The target was a cold shock domain-containing protein from Gammaproteobacteria.

Target sequence: MSKSPKGRSGQSPKRKPAAKPANRPAPVNSAKETGIVKWFNVKKGFGFITRDAGDDIFVHYRNIEGNGRRAIAEGDRVQFVVIDGDKGLQADEVETI

Starting nanobody, numbered sequentially along the chain: EVQLLESGGGLVQAGDSLRLSCAASGRTVTVIYMGWFRQAPGKEREFVAAIEVYLDGTYYADSVKGRFTISRDNAKNTVYLQMNSLKPEDTAIYYCAAITYSDDDTYYDPSEYIYWGQGTQVTVSS

Here is the predicted structure of the unmutated complex.
């Protein structure tokens, strides 16, 4: 339930190229997906999103926009991109919608 | 719907090393821990080691610390148990197991593991 006052809709389309860390893989598909947070463990800092296509995808708090570990909770509707990291597919640029 | 297949067991002498493998297949995306348990004849299944799939944690029973090392090859969805300085008391059937959900640090509890392999026998003669 934590909508930041600095919502992304208020930001310029001129995103800095350095927003992605050097060791962060590029998205598999630049189009954003949507889904529902299946569960998120605040203490451990990770959880899963059920994609609208039905499969689950891993999400770590560092890949969630805004307020870190408390930015999403079970049941939240989210949008995200999919990246293919060294530990498999995971969600990135995750934000509530 | 996760399948686990152990390999690498066998008969060795005390002081020898063995490496066990556990290949995971199926719907592995929600697996968050993979672990090794062992069961000697007449004893209960006991925790040996566990590794976090998406994070970096590794965990060991006190009886194997310094001798056993758990590791993972993410590209192969395979977890390994390197067992060095083996002792006769390490003789057991070794089981690979996986957890898809955890509220807290439950990696040592066999009742929290949903998927299990069929086991591989390790026998250490003196």
């Amino acid at each position: 339930m934590s909508k930041s006052p600095k919502g992304r809709s208020g930001q310029s389309p001129k995103r800095k190229p350095a927003a992605k860390p050097a060791n962060r893989p590029a998205p598999v598909n630049s189009a954003k997906e949507t889904g529902i947070v299946k569960w998120f463990n605040v203490k451990k800092g990770f959880g899963f999103i059920t994609r609208d296509a039905g499969d689950d995808i891993f999400v770590h708090y560092r890949n969630i926009e805004g307020n870190g570990r408390r930015a999403i909770a079970e049941g939240d509707r989210v949008q995200f991109v999919v990246i293919d990291g060294d530990k498999g597919l995971q969600a990135d640029e995750v934000e509530t919608i | 719907e996760v399948q686990l297949l152990e390999s690498g067991g066998g008969l060795v002498q005390a002081g020898d090393s063995l490496r066990l493998s556990c290949a995971a297949s199926g719907r592995t995306v929600t697996v968050i821990y993979m672990g090794w348990f062992r069961q000697a004849p007449g004893k209960e299944r006991e925790f040996v080691a566990a590794i976090e799939v998406y994070l970096d944690g590794t965990y060991y029973a006190d009886s194997v610390k310094g001798r056993f090392t758990i590791s993972r090859d993410n590209a192969k969805n395979t977890v390994y148990l390197q067992m060095n300085s083996l002792k006769p008391e390490d003789t057991a059937i070794y089981y690979c197991a996986a957890i898809t959900y955890s509220d807290d640090d439950t990696y040592y509890d066999p009742s929290e593991y949903i998927y299990w392999g069929q086991g591989t026998q390790v026998t250490v003669s003196s």

All structures and binding outcomes here were computed, not measured.

The first mutant combined S102D and D104F in CDR3, where Ser102 had grazed target Asn41 and Asp104 had formed a salt bridge with target Lys43. Relative to the starting design, it reduced predicted binding. Asp102 lay against target Trp39 and Phe104 against target Lys44, which probably did not repay the lost charge pair. The starting design remained the template, the best design so far.

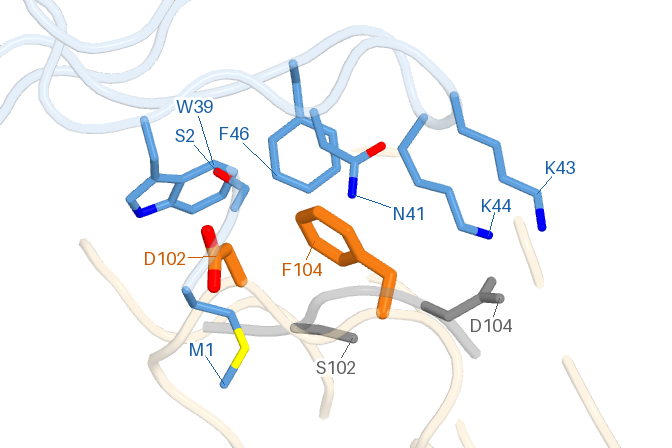
D104F and S102D near target Trp39, Asn41, Lys43 and Lys44, with old side chains gray, new ones orange and target residues blue. Here and below, any dashes link polar atoms that lie close in one sampled model; a bond that most other predictions lack is treated as absent in the text.

Next came V29P, Y54N, L55W and D105E. Val29 had brushed target Phe48 and Asp56, Tyr54 had covered target Phe48 and Phe58, Leu55 had contacted target Phe46 and Lys87, and Asp105 had paired with target Lys44. Swapping these in left a much weaker predicted binder. No reliable pose emerged, though losing an aromatic ring at 54 may have contributed.

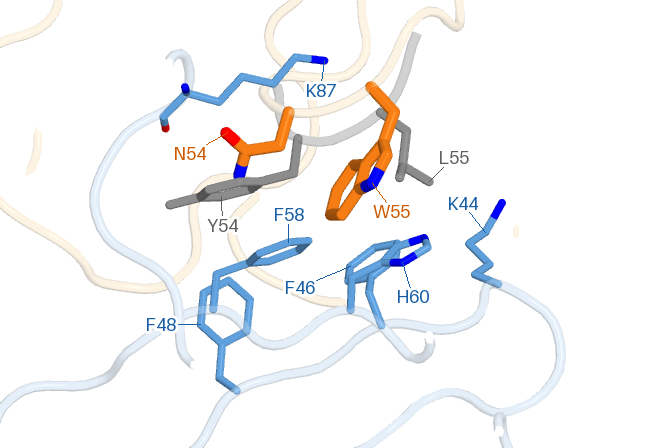
L55W and Y54N overlaid on the template's pose, near target Phe46, Phe48 and Phe58.

T30I and Y101W altered CDR1's Thr30, which had rested on target Phe48 and Asp56, and CDR3's Tyr101, which had rested on target Trp39. With these changes, the modelled association seemed to deteriorate sharply. The binder's placement was uncertain, and crowding by the larger side chains was only a possible cause.

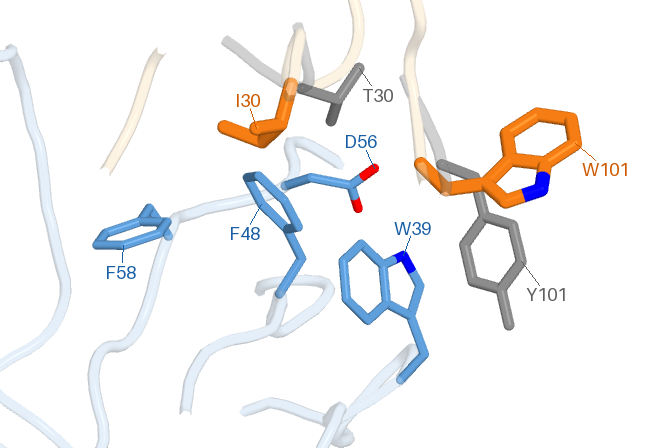
T30I and Y101W overlaid on the template's pose, near target Trp39, Phe48 and Asp56.

V29N and Y54W replaced the valine beside target Phe48 and Asp56 and the CDR2 tyrosine on target Phe48 and Phe58. This mutant improved predicted binding and became the template. Asn29 hydrogen-bonded to the backbone of target Asp56, Trp54 kept the phenylalanines while reaching target Lys87 and Gly88, and binder Ile32 gained target Trp39. The broader indole plausibly covered the aromatic surface better, although neither change was tested alone.

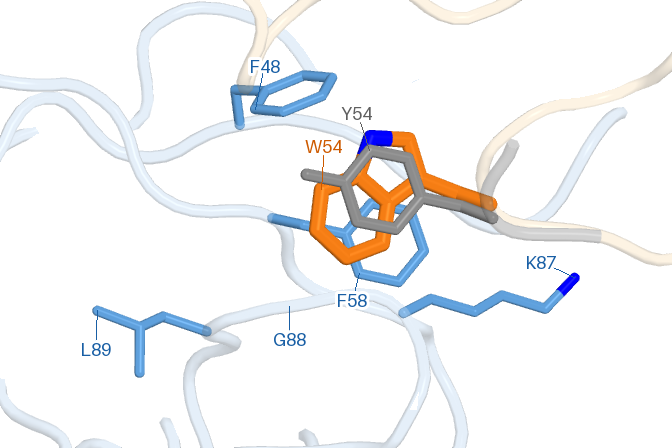
Y54W among target Phe48, Phe58, Lys87 and Gly88.

Y33D, L55F, T100V and D104P followed. In the new template, Tyr33 and Asp104 only skimmed target Lys44, and Thr100 skimmed target Trp39. Leu55 sat on target Phe46, with a backbone hydrogen bond to target Lys87. The substitutions left a far weaker binder in the prediction. Phe55 added target His60, Pro104 stayed marginal, and Asp33 and Val100 made no lasting contact. The pose moved, pairing binder Asp103 with target Lys44 but pulling Thr30 off target Phe48 and Tyr101 off target Trp39, probably a poor trade.

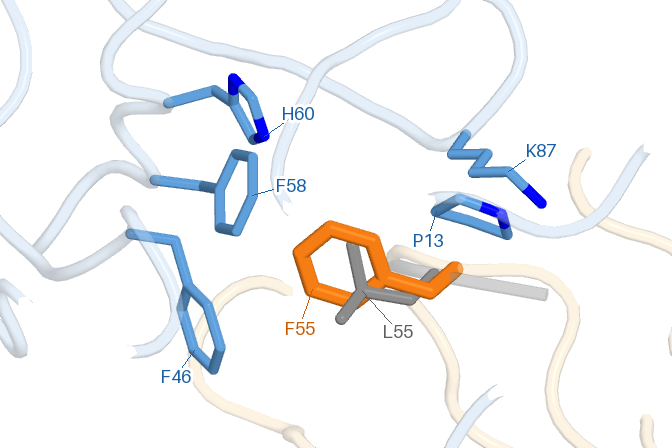
L55F near target Phe46, Phe58, His60 and Lys87, with the old binder overlaid on the new pose.

Another mutant carried Y33I, W54N, D56S and Y101K. Tyr33 had grazed target Lys44, Trp54 had spanned target Phe48, Phe58, Lys87 and Gly88, binder Asp56 had formed a salt bridge with target Lys87, and Tyr101 had met target Trp39. Predicted association deteriorated greatly, with no dependable pose. Removing aromatic packing and a charge pair together was a likely cause.

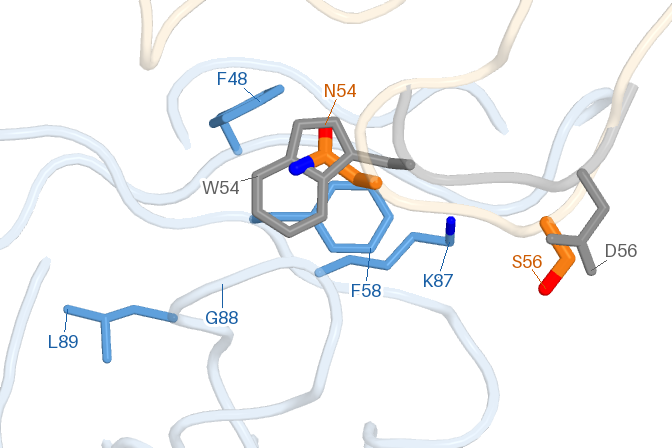
W54N and D56S near target Phe48, Phe58 and Lys87.

I32M and Y101F changed the CDR1 isoleucine nestled against target Trp39, Phe46 and Phe48, and the tyrosine sharing that tryptophan. They reduced computed binding markedly. In a shifted pose, Met32 kept the same partners and Tyr33 hydrogen-bonded to target Lys44, but Phe101 hardly reached target Trp39. Isoleucine's branched shape or tyrosine's hydroxyl may have helped seat the binder.

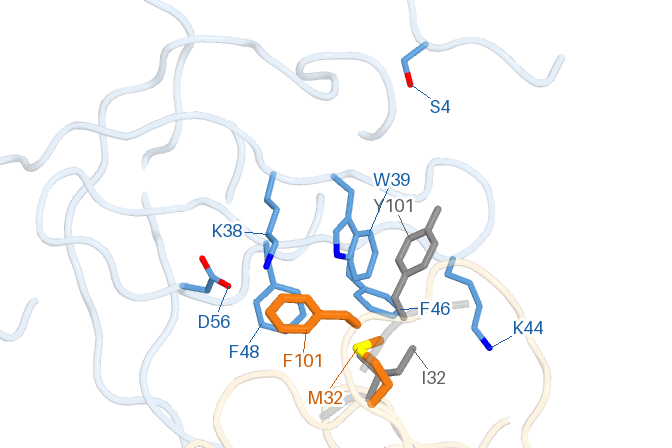
I32M and Y101F near target Trp39, Phe46 and Phe48.

T30S and D56G trimmed the threonine on target Phe48 and Asp56 and the aspartate paired with target Lys87. Swapping them in left a weaker predicted binder. Ser30 and Gly56 only brushed those partners, and the backbone hydrogen bond to target Lys87 passed from binder Leu55 to Trp54. Lost methyl packing and lost charge could each have mattered.

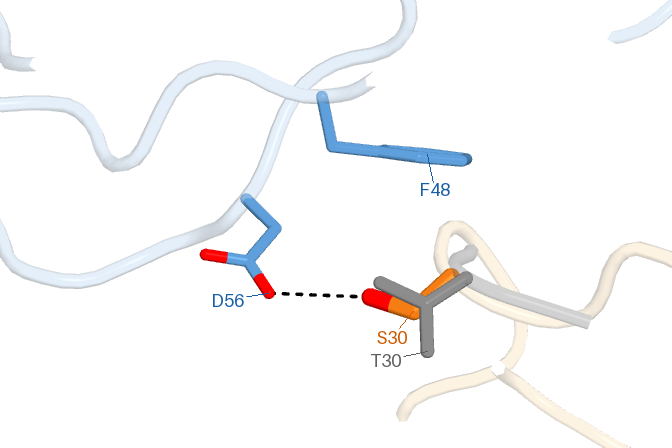
T30S beside target Phe48 and Asp56.

L55E and Y101W replaced the leucine on target Phe46 and the tyrosine on target Trp39. With this pair, modelled association seemed to deteriorate. Glu55 preserved leucine's packing and backbone bond, while Trp101 made only glancing contact with target Trp39. A carboxylate beside a nonpolar ring, or the looser fit at 101, might have been responsible.

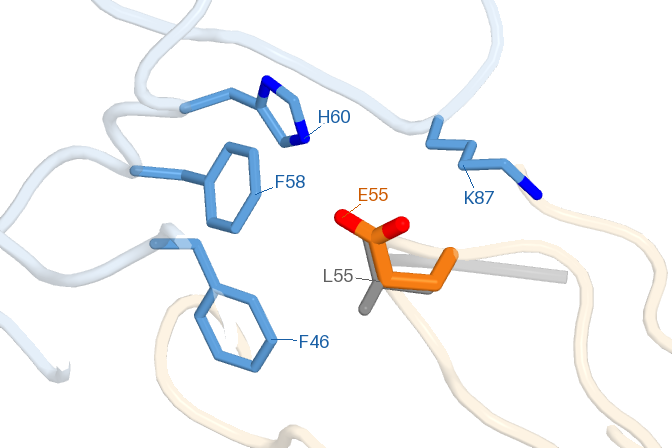
L55E near target Phe46, His60 and Lys87.

N29L, T30S, W54Y and Y101D came together. Asn29 had bonded to the backbone of target Asp56, while Thr30, Trp54 and Tyr101 had between them covered target Phe48, Phe58 and Trp39. The mutant cut predicted binding severely and could not be placed reliably. Shrinking the side chains over the target's rings probably removed too much packing.

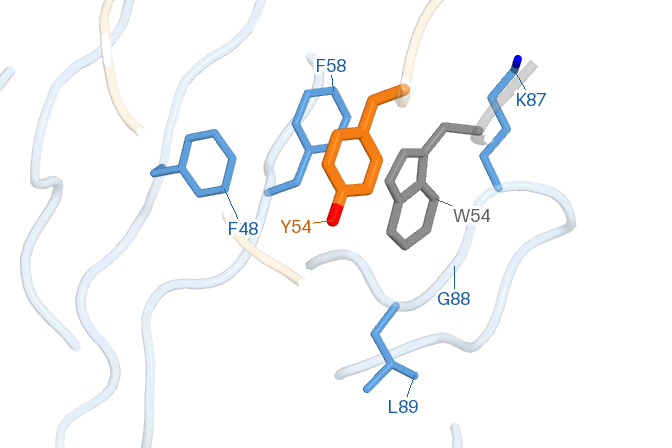
W54Y near target Phe48, Phe58, Lys87 and Gly88.

T30Y, W54F, I99Q and Y101F revisited those same ring-covering residues, plus Ile99, which had no stable partner. The swaps left a binder predicted to be much weaker. Without a trustworthy pose the cause stayed open, but aromatic character at 54 and 101 was apparently not enough.

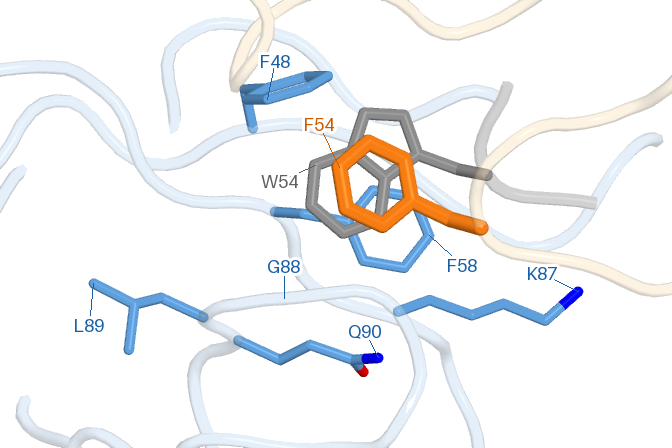
W54F near target Phe48, Phe58, Lys87 and Gly88.

L55Y and Y101W again replaced the residues on target Phe46 and Trp39. With them, computed association seemed to deteriorate steeply. Yet Trp101 lay on target Trp39, and Tyr55 kept target Phe46 while exchanging the bond to target Lys87 for hydrogen bonds to target His60 and the Lys44 backbone. The L55E mutant had shared Y101W, so tyrosine fared worse than glutamate in that background, perhaps because its bulk displaced CDR2 from target Lys87.

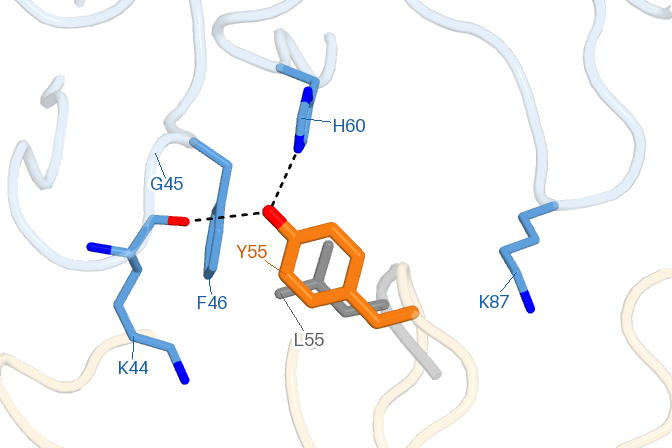
L55Y near target Lys44, Phe46, His60 and Lys87.

L55F and D103W changed the leucine contacting target Phe46 and Lys87 and a CDR3 aspartate grazing target Asn41. Relative to the template, they reduced predicted binding. Phe55 added target Phe58 and His60, and Trp103 lay against target Trp39, Phe40 and Asn41, with a backbone bond to the last. However, the binder shifted and Thr30 left target Phe48, which may have outweighed the added packing.

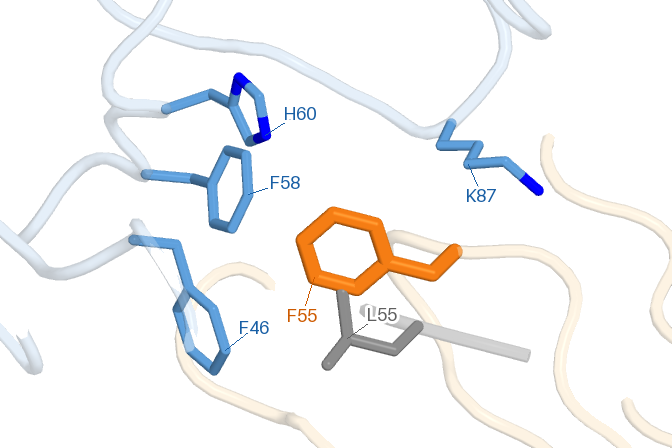
L55F among target Phe46, Phe58, His60 and Lys87.

D56L and D103F put nonpolar groups in place of the aspartates paired with target Lys87 and bordering target Asn41. The exchange left a weaker binder in the model. Neither new side chain held a contact. Binder Val53 gained a backbone bond to target Lys87, apparently too little to replace the salt bridge.

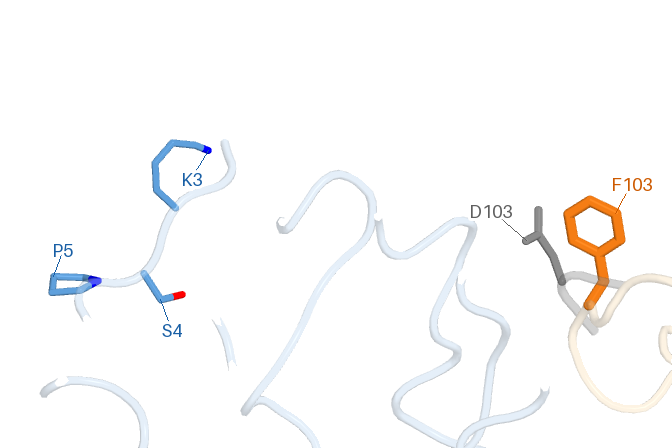
D103F near target Lys3, Ser4 and Pro5.

D56G and D104P removed the same partner of target Lys87 and the aspartate skimming target Lys44. Predicted association deteriorated strongly. Gly56 and Pro104 scarcely touched those lysines, the pose moved, Tyr101 lost target Trp39, and the backbone bond again passed from binder Leu55 to Trp54. Proline may have reshaped CDR3, compounding the lost salt bridge.

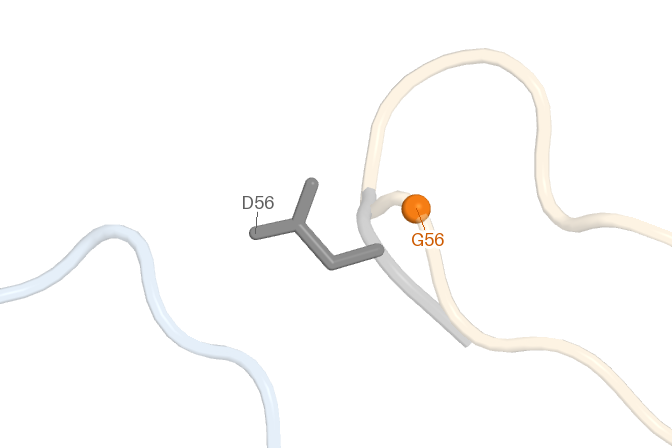
D56G, with the old binder overlaid on the new pose.

V53T and L55M altered CDR2, where Val53 had lightly touched target Lys87 and Leu55 had sat on target Phe46. The mutant improved predicted binding and became the template. Thr53 remained peripheral, whereas Met55 kept leucine's packing and backbone bond and added target His60. A flexible chain plausibly reached the histidine more comfortably than a rigid ring, though V53T could have contributed.

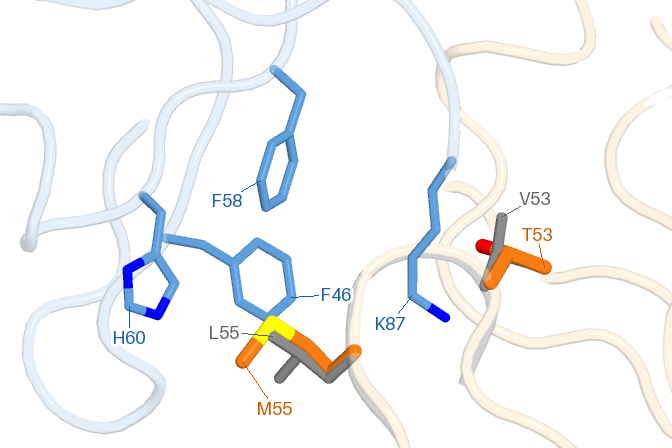
L55M and V53T near target Phe46, His60 and Lys87.

N29V, Y33I, I99K and T100K replaced the asparagine bonded to target Asp56, the tyrosine grazing target Lys44, the unpartnered Ile99 and the threonine grazing target Trp39. Swapping them in left a stronger predicted binder, and all were kept. The restored Val29 now nestled against target Phe48 and Asp56, while the other new residues made no persistent contact. The asparagine's hydrogen bond thus appeared dispensable, but the contacts did not establish which change helped.

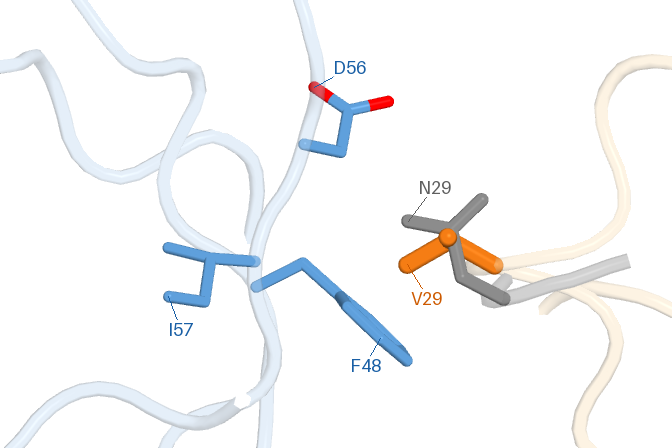
N29V beside target Phe48, Asp56 and Ile57.

That mutant was the best overall and was predicted to bind far better than the start, with a confidently modelled interface. Its net changes were Y33I, V53T, Y54W, L55M, I99K and T100K.

Final sequence: EVQLLESGGGLVQAGDSLRLSCAASGRTVTVIIMGWFRQAPGKEREFVAAIETWMDGTYYADSVKGRFTISRDNAKNTVYLQMNSLKPEDTAIYYCAAKKYSDDDTYYDPSEYIYWGQGTQVTVSS

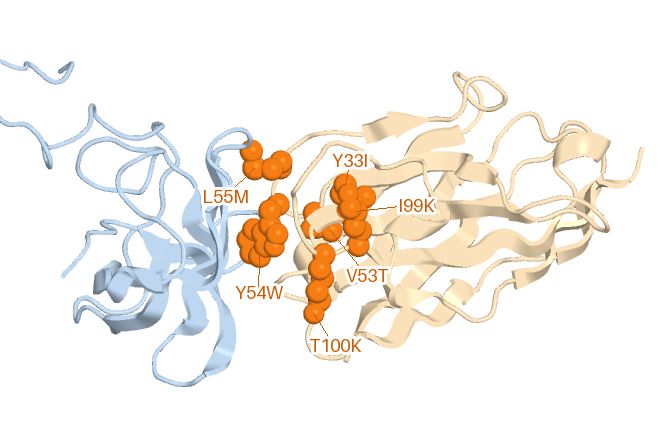
The final complex, with the target pale blue, the binder pale orange and side chains differing from the start as orange spheres.

The predictions favored close nonpolar cover of the aromatic residues on the target's strands. In CDR1, that meant compact, branched side chains: Val29 and Thr30 on target Phe48 and Asp56, and Ile32 against target Trp39, Phe46 and Phe48. In CDR2, it meant a broad Trp54 over target Phe48 and Phe58 and a flexible Met55 on target Phe46 and His60. The target's loops took polar partners, with binder Asp56 and Asp105 pairing with target Lys87 and Lys44, and framework Asn74 bonding to the backbone of target Asp86.

The predictions disfavored mutants with a smaller residue at binder position 54, a ring or acid at 55, no acid at 56, or a replacement for Thr30 or Tyr101, although Tyr101 was not among the final design's main contacts. These changes always came with others, so each preference remained an inference. Extra contacts from bulky side chains did not pay when existing packing was lost.